An arginine sat on a helix near the target's N terminus, with an alanine a turn before it, a glutamine next door and a glutamate a little further on. This mixed patch of charge and small side chains belonged to 4-carboxymuconolactone decarboxylase from Burkholderiales, and the binder was a 120-residue nanobody. The structures and outcomes described here all came from computation, with no affinity ever measured.

Target sequence: MNDEQYAKGLATRRQVMGEDFVARALGGATEFTRPMQDYITHNAWGDVWQRPGLDLKTRSLITVAMLTALGKQHELKGHVRGALNNGATVAEIQEVLLHASIYCGVPTAVEAFRSAAEVVDAPPA

Starting nanobody: QVQLQESGGGLVQPGGSLRLSCAASGSVSFIAEMGWYRQAPGKQREQVATILFNGNPNYADSVKGRFTISRDNAKNTVYLQMNSLKPEDTAVYYCNALYAVSKYKVEESWGQGTQVTVSS

Predicted structure:
Amino acid sequence: MNDEQYAKGLATRRQVMGEDFVARALGGATEFTRPMQDYITHNAWGDVWQRPGLDLKTRSLITVAMLTALGKQHELKGHVRGALNNGATVAEIQEVLLHASIYCGVPTAVEAFRSAAEVVDAPPA
Amino acid sequence: QVQLQESGGGLVQPGGSLRLSCAASGSVSFIAEMGWYRQAPGKQREQVATILFNGNPNYADSVKGRFTISRDNAKNTVYLQMNSLKPEDTAVYYCNALYAVSKYKVEESWGQGTQVTVSS
């Protein structure tokens, strides 16, 4: 029995986050971590990210804001690249982080700016 | 297993156009993504264009504005319209499909490739 939800999720994840990023994430999975990768691809990318109520760019910008608030710098960098891949501009990412400074605190936003700058100032991989 | 067959390659002058086609056959299930990749001698294979099940395309920067990818889901076929061709576009072009096989599992199929040569 095929899994259309998983396949949609994987294809969308590849387009948003980049083929190399996804290949590293899945290729680095161990027996212990593979269930989490399966869950992310099937449920985040195959379900929530497929819902028509927000476009992919908007979902990426929201994700950047939430990861900033949570202090998840590694994941934040991946999703800053994802936002750019989805057609977000550098200016839009900057605005998201400035907005976060008001509601998440300046030190949190400054840390996120440092991480985002690494992606924004680097060529796509 | 899904089998892919490319067609439409050939020799063309700079500035010319070609249209590549790739049809999927065999035990075809839900195809989430189809695409075109290319490999020039001595270089790594690179993505040219991909297109999702819902028609959303993605292009390499080097081909944006010149190449158009499209797909016909009823025929399980992907097309690549290549305009304003340059010598740098010379490569073997491979069709690719990503399709569902089972819970949490997809497979990838590749065509055998079609040669595109752009020269005076």

Numbering runs sequentially along each chain, with no antibody scheme applied. In the starting model, that arginine, target R14, formed salt bridges with binder E33 and E108. CDR1 lay against target E4, A7 and K8, CDR2 reached T12 and Q15, and CDR3 covered D3, Y6 and L10. Each variant was built on, and compared with, the best design so far, which I call the baseline.

## Variant 1: F30N and T50S

In CDR1, F30 packed against target E4, A7 and K8, while T50 in CDR2 only grazed Q15 and E19. Our model estimated that F30N with T50S sharply diminished binding. N30 merely brushed E4, and S50 stayed marginal to Q15. A small amide probably could not replace a ring lying across the helix, though the paired change left the cause uncertain.

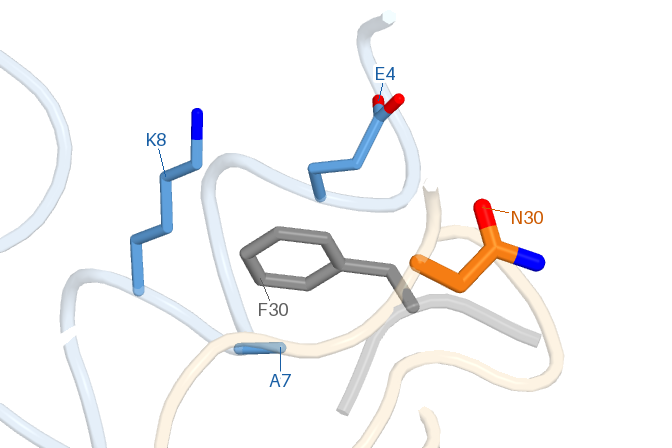
F30N beside target E4, A7 and K8, with the old side chain in gray, the new one in orange and target residues in blue. Throughout, dashed lines are the polar contacts of just the one model drawn; the text follows the consensus of the predictions, so the two can differ.

## Variant 2: A100H and Y104S

Both changes fell in CDR3. A100 rested on target N2 and D3, and Y104 packed against Y6, D38 and H42 while its backbone hydrogen-bonded to D3. This variant was predicted to bind far less avidly than the baseline. It yielded no reliable docked arrangement, so there were no new contacts to read. Shrinking the tyrosine to serine, fitting in a rigid imidazole, or both could have been responsible.

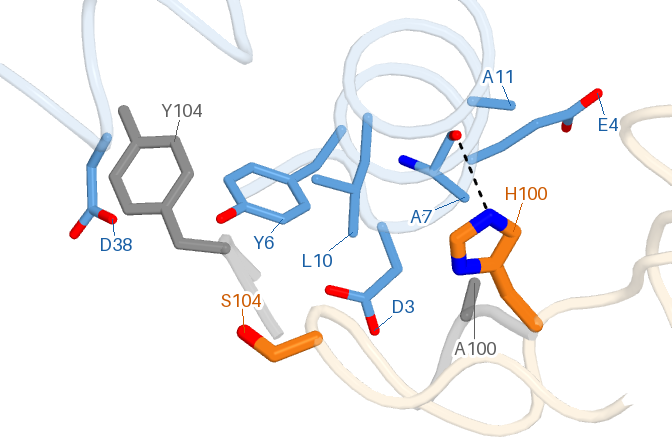
A100H and Y104S with target D3, Y6, A7 and D38.

## Variant 3: S102Y and V106I

Also in CDR3, S102 skimmed target M1, N2 and D3, and V106 sat against Y6, A7 and L10. Binding-wise, the S102Y and V106I variant was predicted to be badly impaired. Again the complex could not be placed with confidence. Even an extra methylene can crowd a snug site like the valine's, but the new tyrosine was also a suspect.

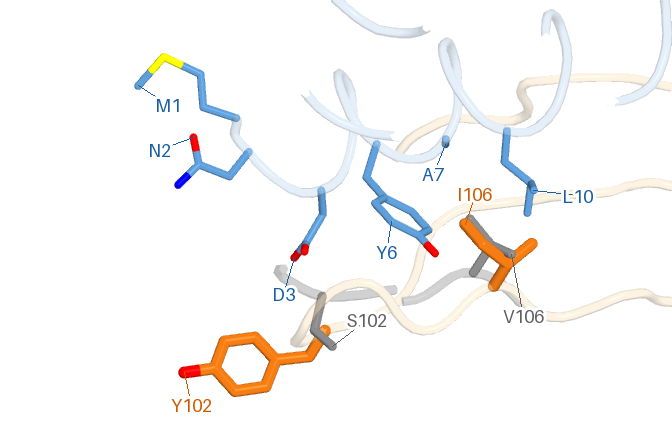
S102Y and V106I with target M1, N2, D3, Y6, A7 and L10.

## Variant 4: S102R

Here the same serine, at the fringe of target M1 to D3, was changed alone. When S102R was introduced, predicted binding was left essentially unchanged. R102 hardly reached D3 and formed no salt bridge. The position evidently had room for a long, flexible side chain, which did not prove it had room for a ring.

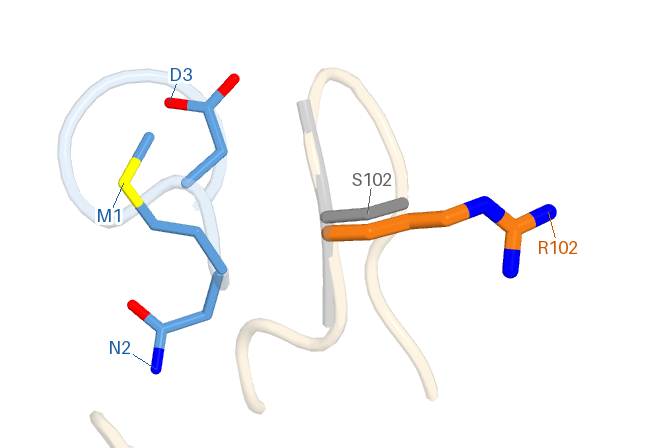
S102R near target M1, N2 and D3.

## Variant 5: L98Y and A100R

In CDR3, L98 packed against target L10 and A11, and A100 against N2 and D3. Computed affinity following L98Y and A100R was maintained. Y98 leaned on R14 and hydrogen-bonded to it. R100 packed against D3 and A7, forming a salt bridge with D3 and a hydrogen bond to its backbone. However, binder E108 lost its bridge to R14 and Y104 its backbone bond to D3, so the gains may simply have replaced existing interactions.

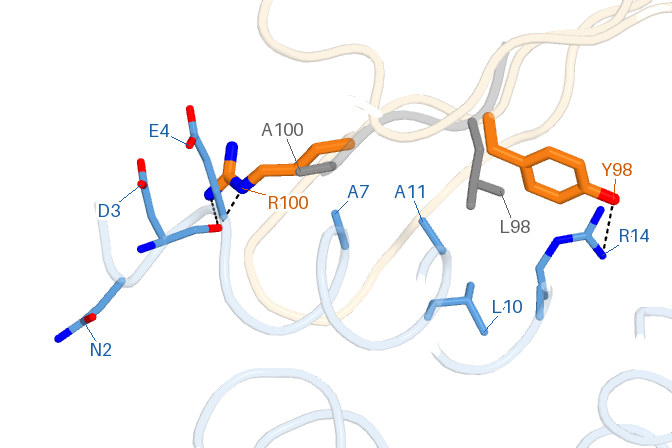
L98Y and A100R with target D3, A7, L10, A11 and R14.

## Variant 6: F53P

The ring of F53 in CDR2 lay against target K8. Our model estimated that F53P did not appreciably change binding. The proline made no lasting contact, and binder Y104 lost its backbone bond to D3. Apparently neither that bond nor the phenylalanine's packing contributed much.

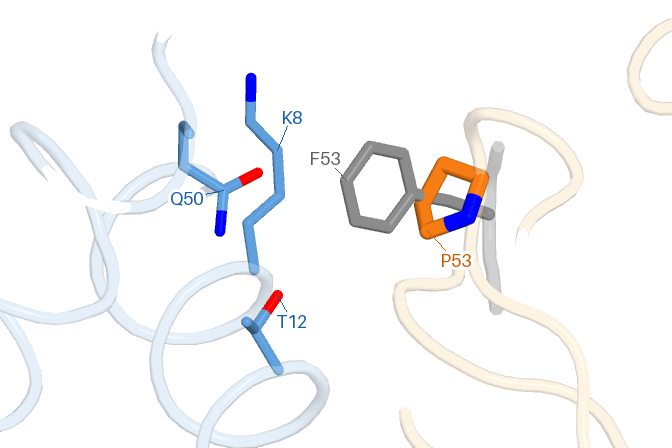
F53P with target K8, T12 and Q50.

## Variant 7: E33W and Y104Q

E33 in CDR1 paired with target R14 but also sat near the like charge of E19, while Y104 covered Y6, D38 and H42. The E33W and Y104Q variant was expected to bind about as well as the baseline. W33 spread over A11, R14, Q15 and E19, whereas Q104 kept only Y6, and binder E108 now lay near E19. Better packing at one position may have offset poorer packing at the other, or both changes may have been neutral.

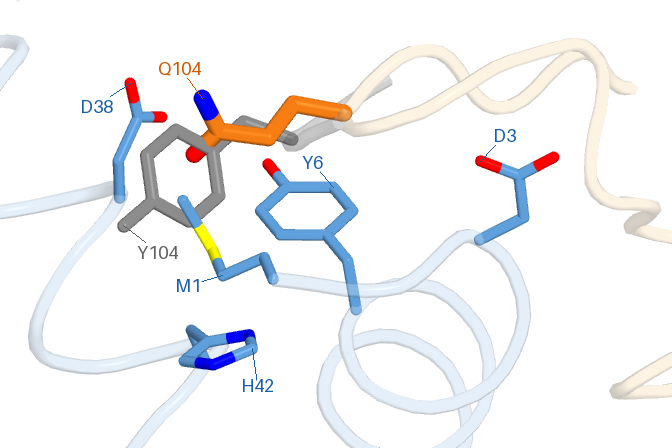
Y104Q with target D3, Y6, D38 and H42.

## Variant 8: N56S and K103R

N56 in CDR2 hydrogen-bonded to target Q15 through both backbone and side chain, and K103 in CDR3 only brushed M1 and D3. Binding-wise, the N56S and K103R variant was unchanged in the prediction. Serine reproduced both kinds of bond to Q15, and arginine remained peripheral to D3. These conservative changes seemed to preserve the chemistry already there.

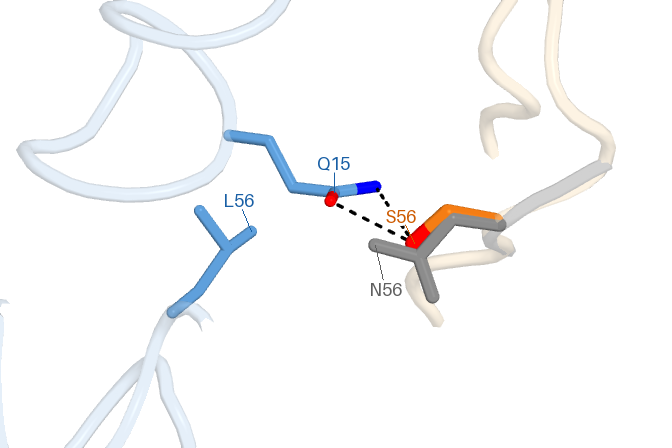
N56S with target Q15 and L56.

## Variant 9: F30I

This change returned to the CDR1 ring spanning target E4, A7 and K8. When F30I was introduced, modelled binding stayed much the same. I30 packed only against E4, but binder A32 picked up K8 and E33 picked up A11. The E33 bridge to R14 and the bond from framework Y37 to E19 disappeared. The same shifts had occurred in variant 1, so they were unlikely to explain its decline. More plausibly, position 30 needed a hydrophobic side chain, or T50S had been costly.

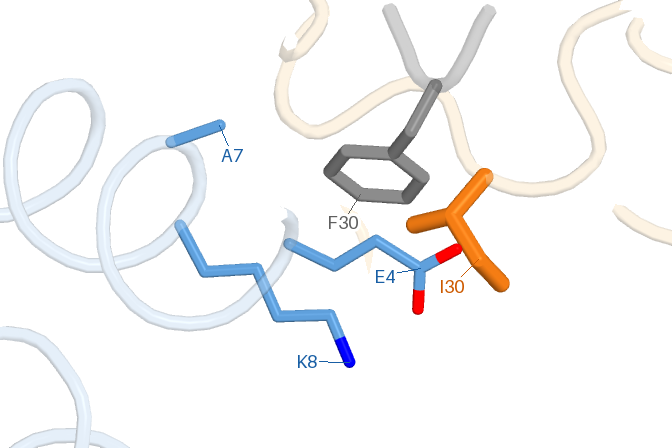
F30I with target E4, A7 and K8.

## Variant 10: E33M

The CDR1 glutamate between target R14 and E19 was now changed on its own. Predicted affinity following E33M increased, and this variant became the baseline. M33 packed against A11. Elsewhere, binder T50 gained a hydrogen bond to Q15, F53 reached Q50, and the backbone bond to D3 passed from Y104 to K103.

The lost salt bridge had probably been worth little, given the repulsion from E19 and the cost of stripping water from a carboxylate. Methionine avoided both penalties, while binder E108 still paired with R14. Tryptophan had also removed the charge, but its bulk or the accompanying Y104Q may have masked any benefit.

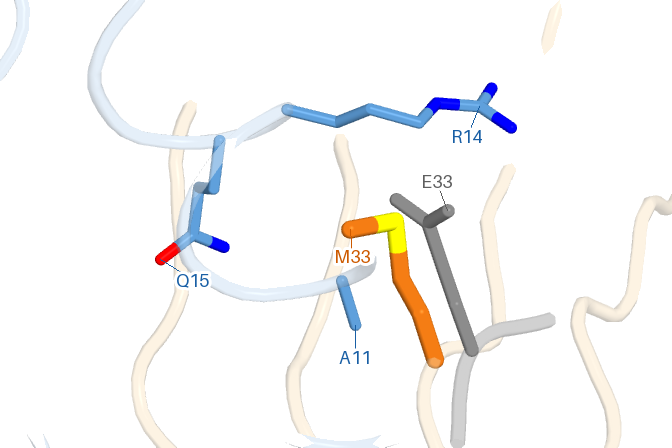
E33M with target A11, R14 and Q15.

## Variant 11: T50Y and K103W

In the new baseline, T50 hydrogen-bonded to target Q15, and the K103 backbone to D3. Our model estimated that T50Y with K103W greatly diminished binding. Y50 packed against Q15 without the bond, while W103 lay on M1, D3 and H42 and made a main-chain bond to M1. Binder M33 lost its packing on A11, Y37 on E19 and L52 on T12. The added bulk may have pushed the center of the interface apart, though neither ring could be blamed alone.

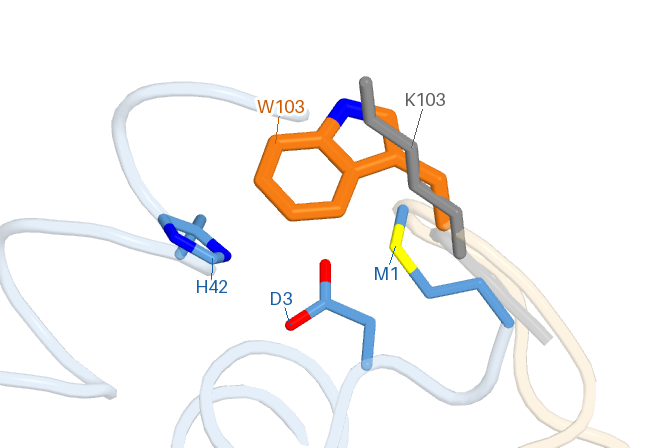
K103W with target M1, D3 and H42.

## Variant 12: I51R and V101A

I51 in CDR2 had only glancing contact with target Q15, as did V101 in CDR3 with D3. The I51R and V101A variant was predicted to bind about as avidly as the baseline. R51 found no steady partner, and A101 made a main-chain bond to D3. Binder A100 gained E4, but M33 left A11, and the T50 and N56 backbone bonds to Q15 lapsed. Gains and losses seemed to balance.

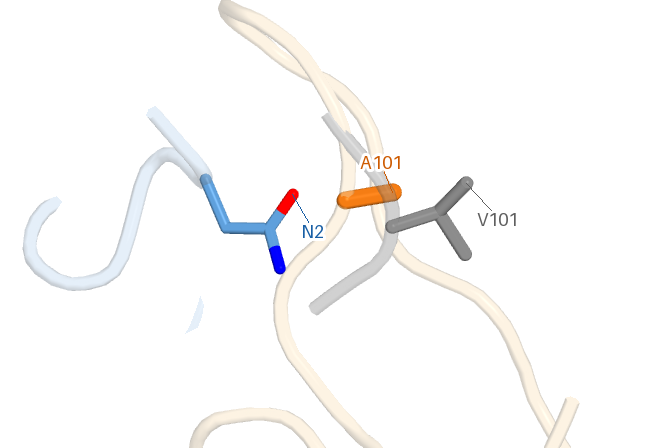
V101A near target N2.

## Variant 13: F53Y and A100L

F53 now packed against target K8 and Q50, and A100 against D3. Binding-wise, the F53Y and A100L variant was predicted to be improved, and it became the baseline, with E33M retained. Y53 kept its packing and added a hydrogen bond to Q50, while L100 extended over D3, E4 and A7. Binder M33 also settled against R14, although K103 lost its bond to D3.

The hydroxyl plausibly supplied a partner for the glutamine, and leucine likely covered helix surface that alanine could not reach. Neither change was tested alone, so the credit belonged to the pair.

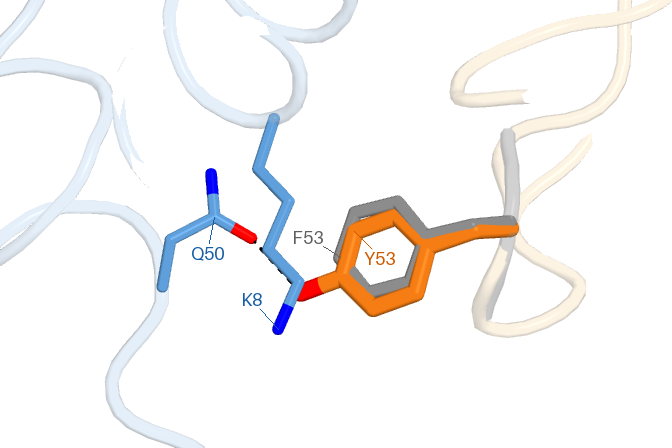
F53Y with target K8 and Q50.

## Variant 14: F30T and K103S

F30 still lay across target E4, A7 and K8, and K103 scarcely met D3. When F30T and K103S were introduced, predicted binding was severely weakened. T30 packed against and hydrogen-bonded to E4, and S103 bonded to D3 through backbone and side chain. Meanwhile binder Y53 lost Q50, and M33 lost R14. Exposed hydrogen bonds compete with water and probably could not repay the lost packing. This fitted a hydrophobic preference at position 30, although K103S may have contributed.

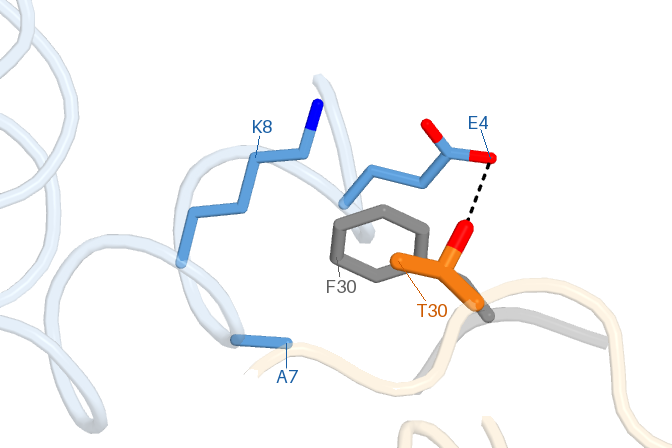
F30T with target E4, A7 and K8.

## Variant 15: N56T

N56 continued to hold target Q15 by backbone and side chain. Computed affinity following N56T was maintained. Threonine kept only the backbone bond, and binder Y53 lost its packing on Q50. Together with the serine result, this suggested that the asparagine side chain was dispensable.

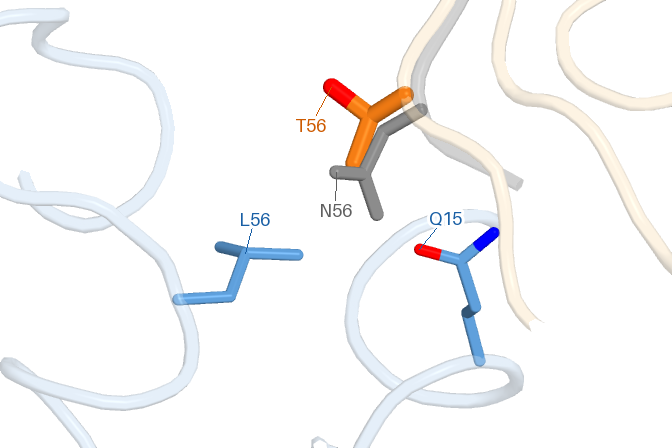
N56T with target Q15 and L56.

## Variant 16: T50L and L52P

In CDR2, T50 hydrogen-bonded to target Q15, and L52 packed against A11, T12 and Q15. Our model estimated that T50L with L52P diminished binding by a wide margin. Neither new residue stayed in contact, and binder Y53 lost Q50 and M33 lost R14. Leucine had no hydroxyl to offer, and proline may have distorted the loop as well as removing its packing, but their effects could not be separated.

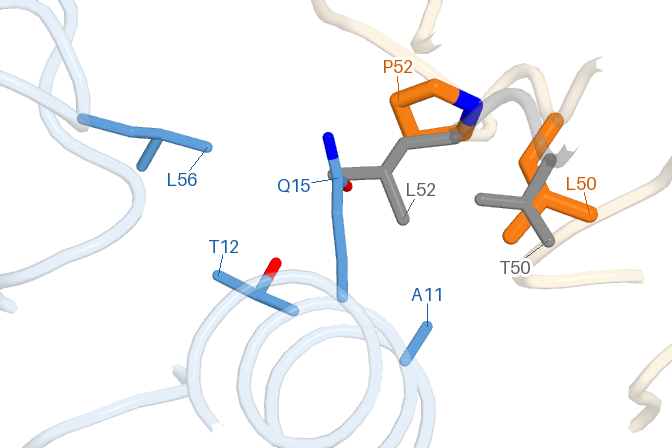
T50L and L52P with target A11, T12, Q15 and L56.

## What the target favored

The best design was variant 13, carrying E33M, F53Y and A100L. Its interface was modelled with confidence, and it was predicted to bind far better than the start.

Final nanobody: QVQLQESGGGLVQPGGSLRLSCAASGSVSFIAMMGWYRQAPGKQREQVATILYNGNPNYADSVKGRFTISRDNAKNTVYLQMNSLKPEDTAVYYCNALYLVSKYKVEESWGQGTQVTVSS

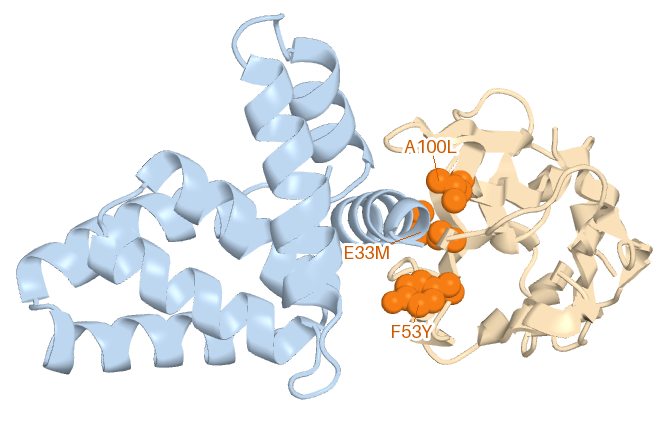
The whole final complex, with the target in pale blue, the binder in pale orange and the changed side chains as orange spheres.

The predictions favored nonpolar coverage of the target helix from D3 to Q15. On the binder, that meant phenylalanine or isoleucine at 30, methionine rather than glutamate at 33, and leucine at 100 together with tyrosine at 53. L52, Y104 and V106 completed the packing and seemed worth keeping, though each was changed only in pairs. Around them, binder T50 and the backbone at 56 bonded to target Q15, Y53 to Q50, and Y37 to E19, while E108 paired with R14. Positions 56 and 102 tolerated some variation without gain.

The models argued against an acid at 33 near target E19 and, less certainly, against small polar residues at 30, proline at 52, or any replacement of T50. Extra polar contacts to target D3 never accompanied a clear gain on their own, and the predictions gave no reason to trade hydrophobic packing for them.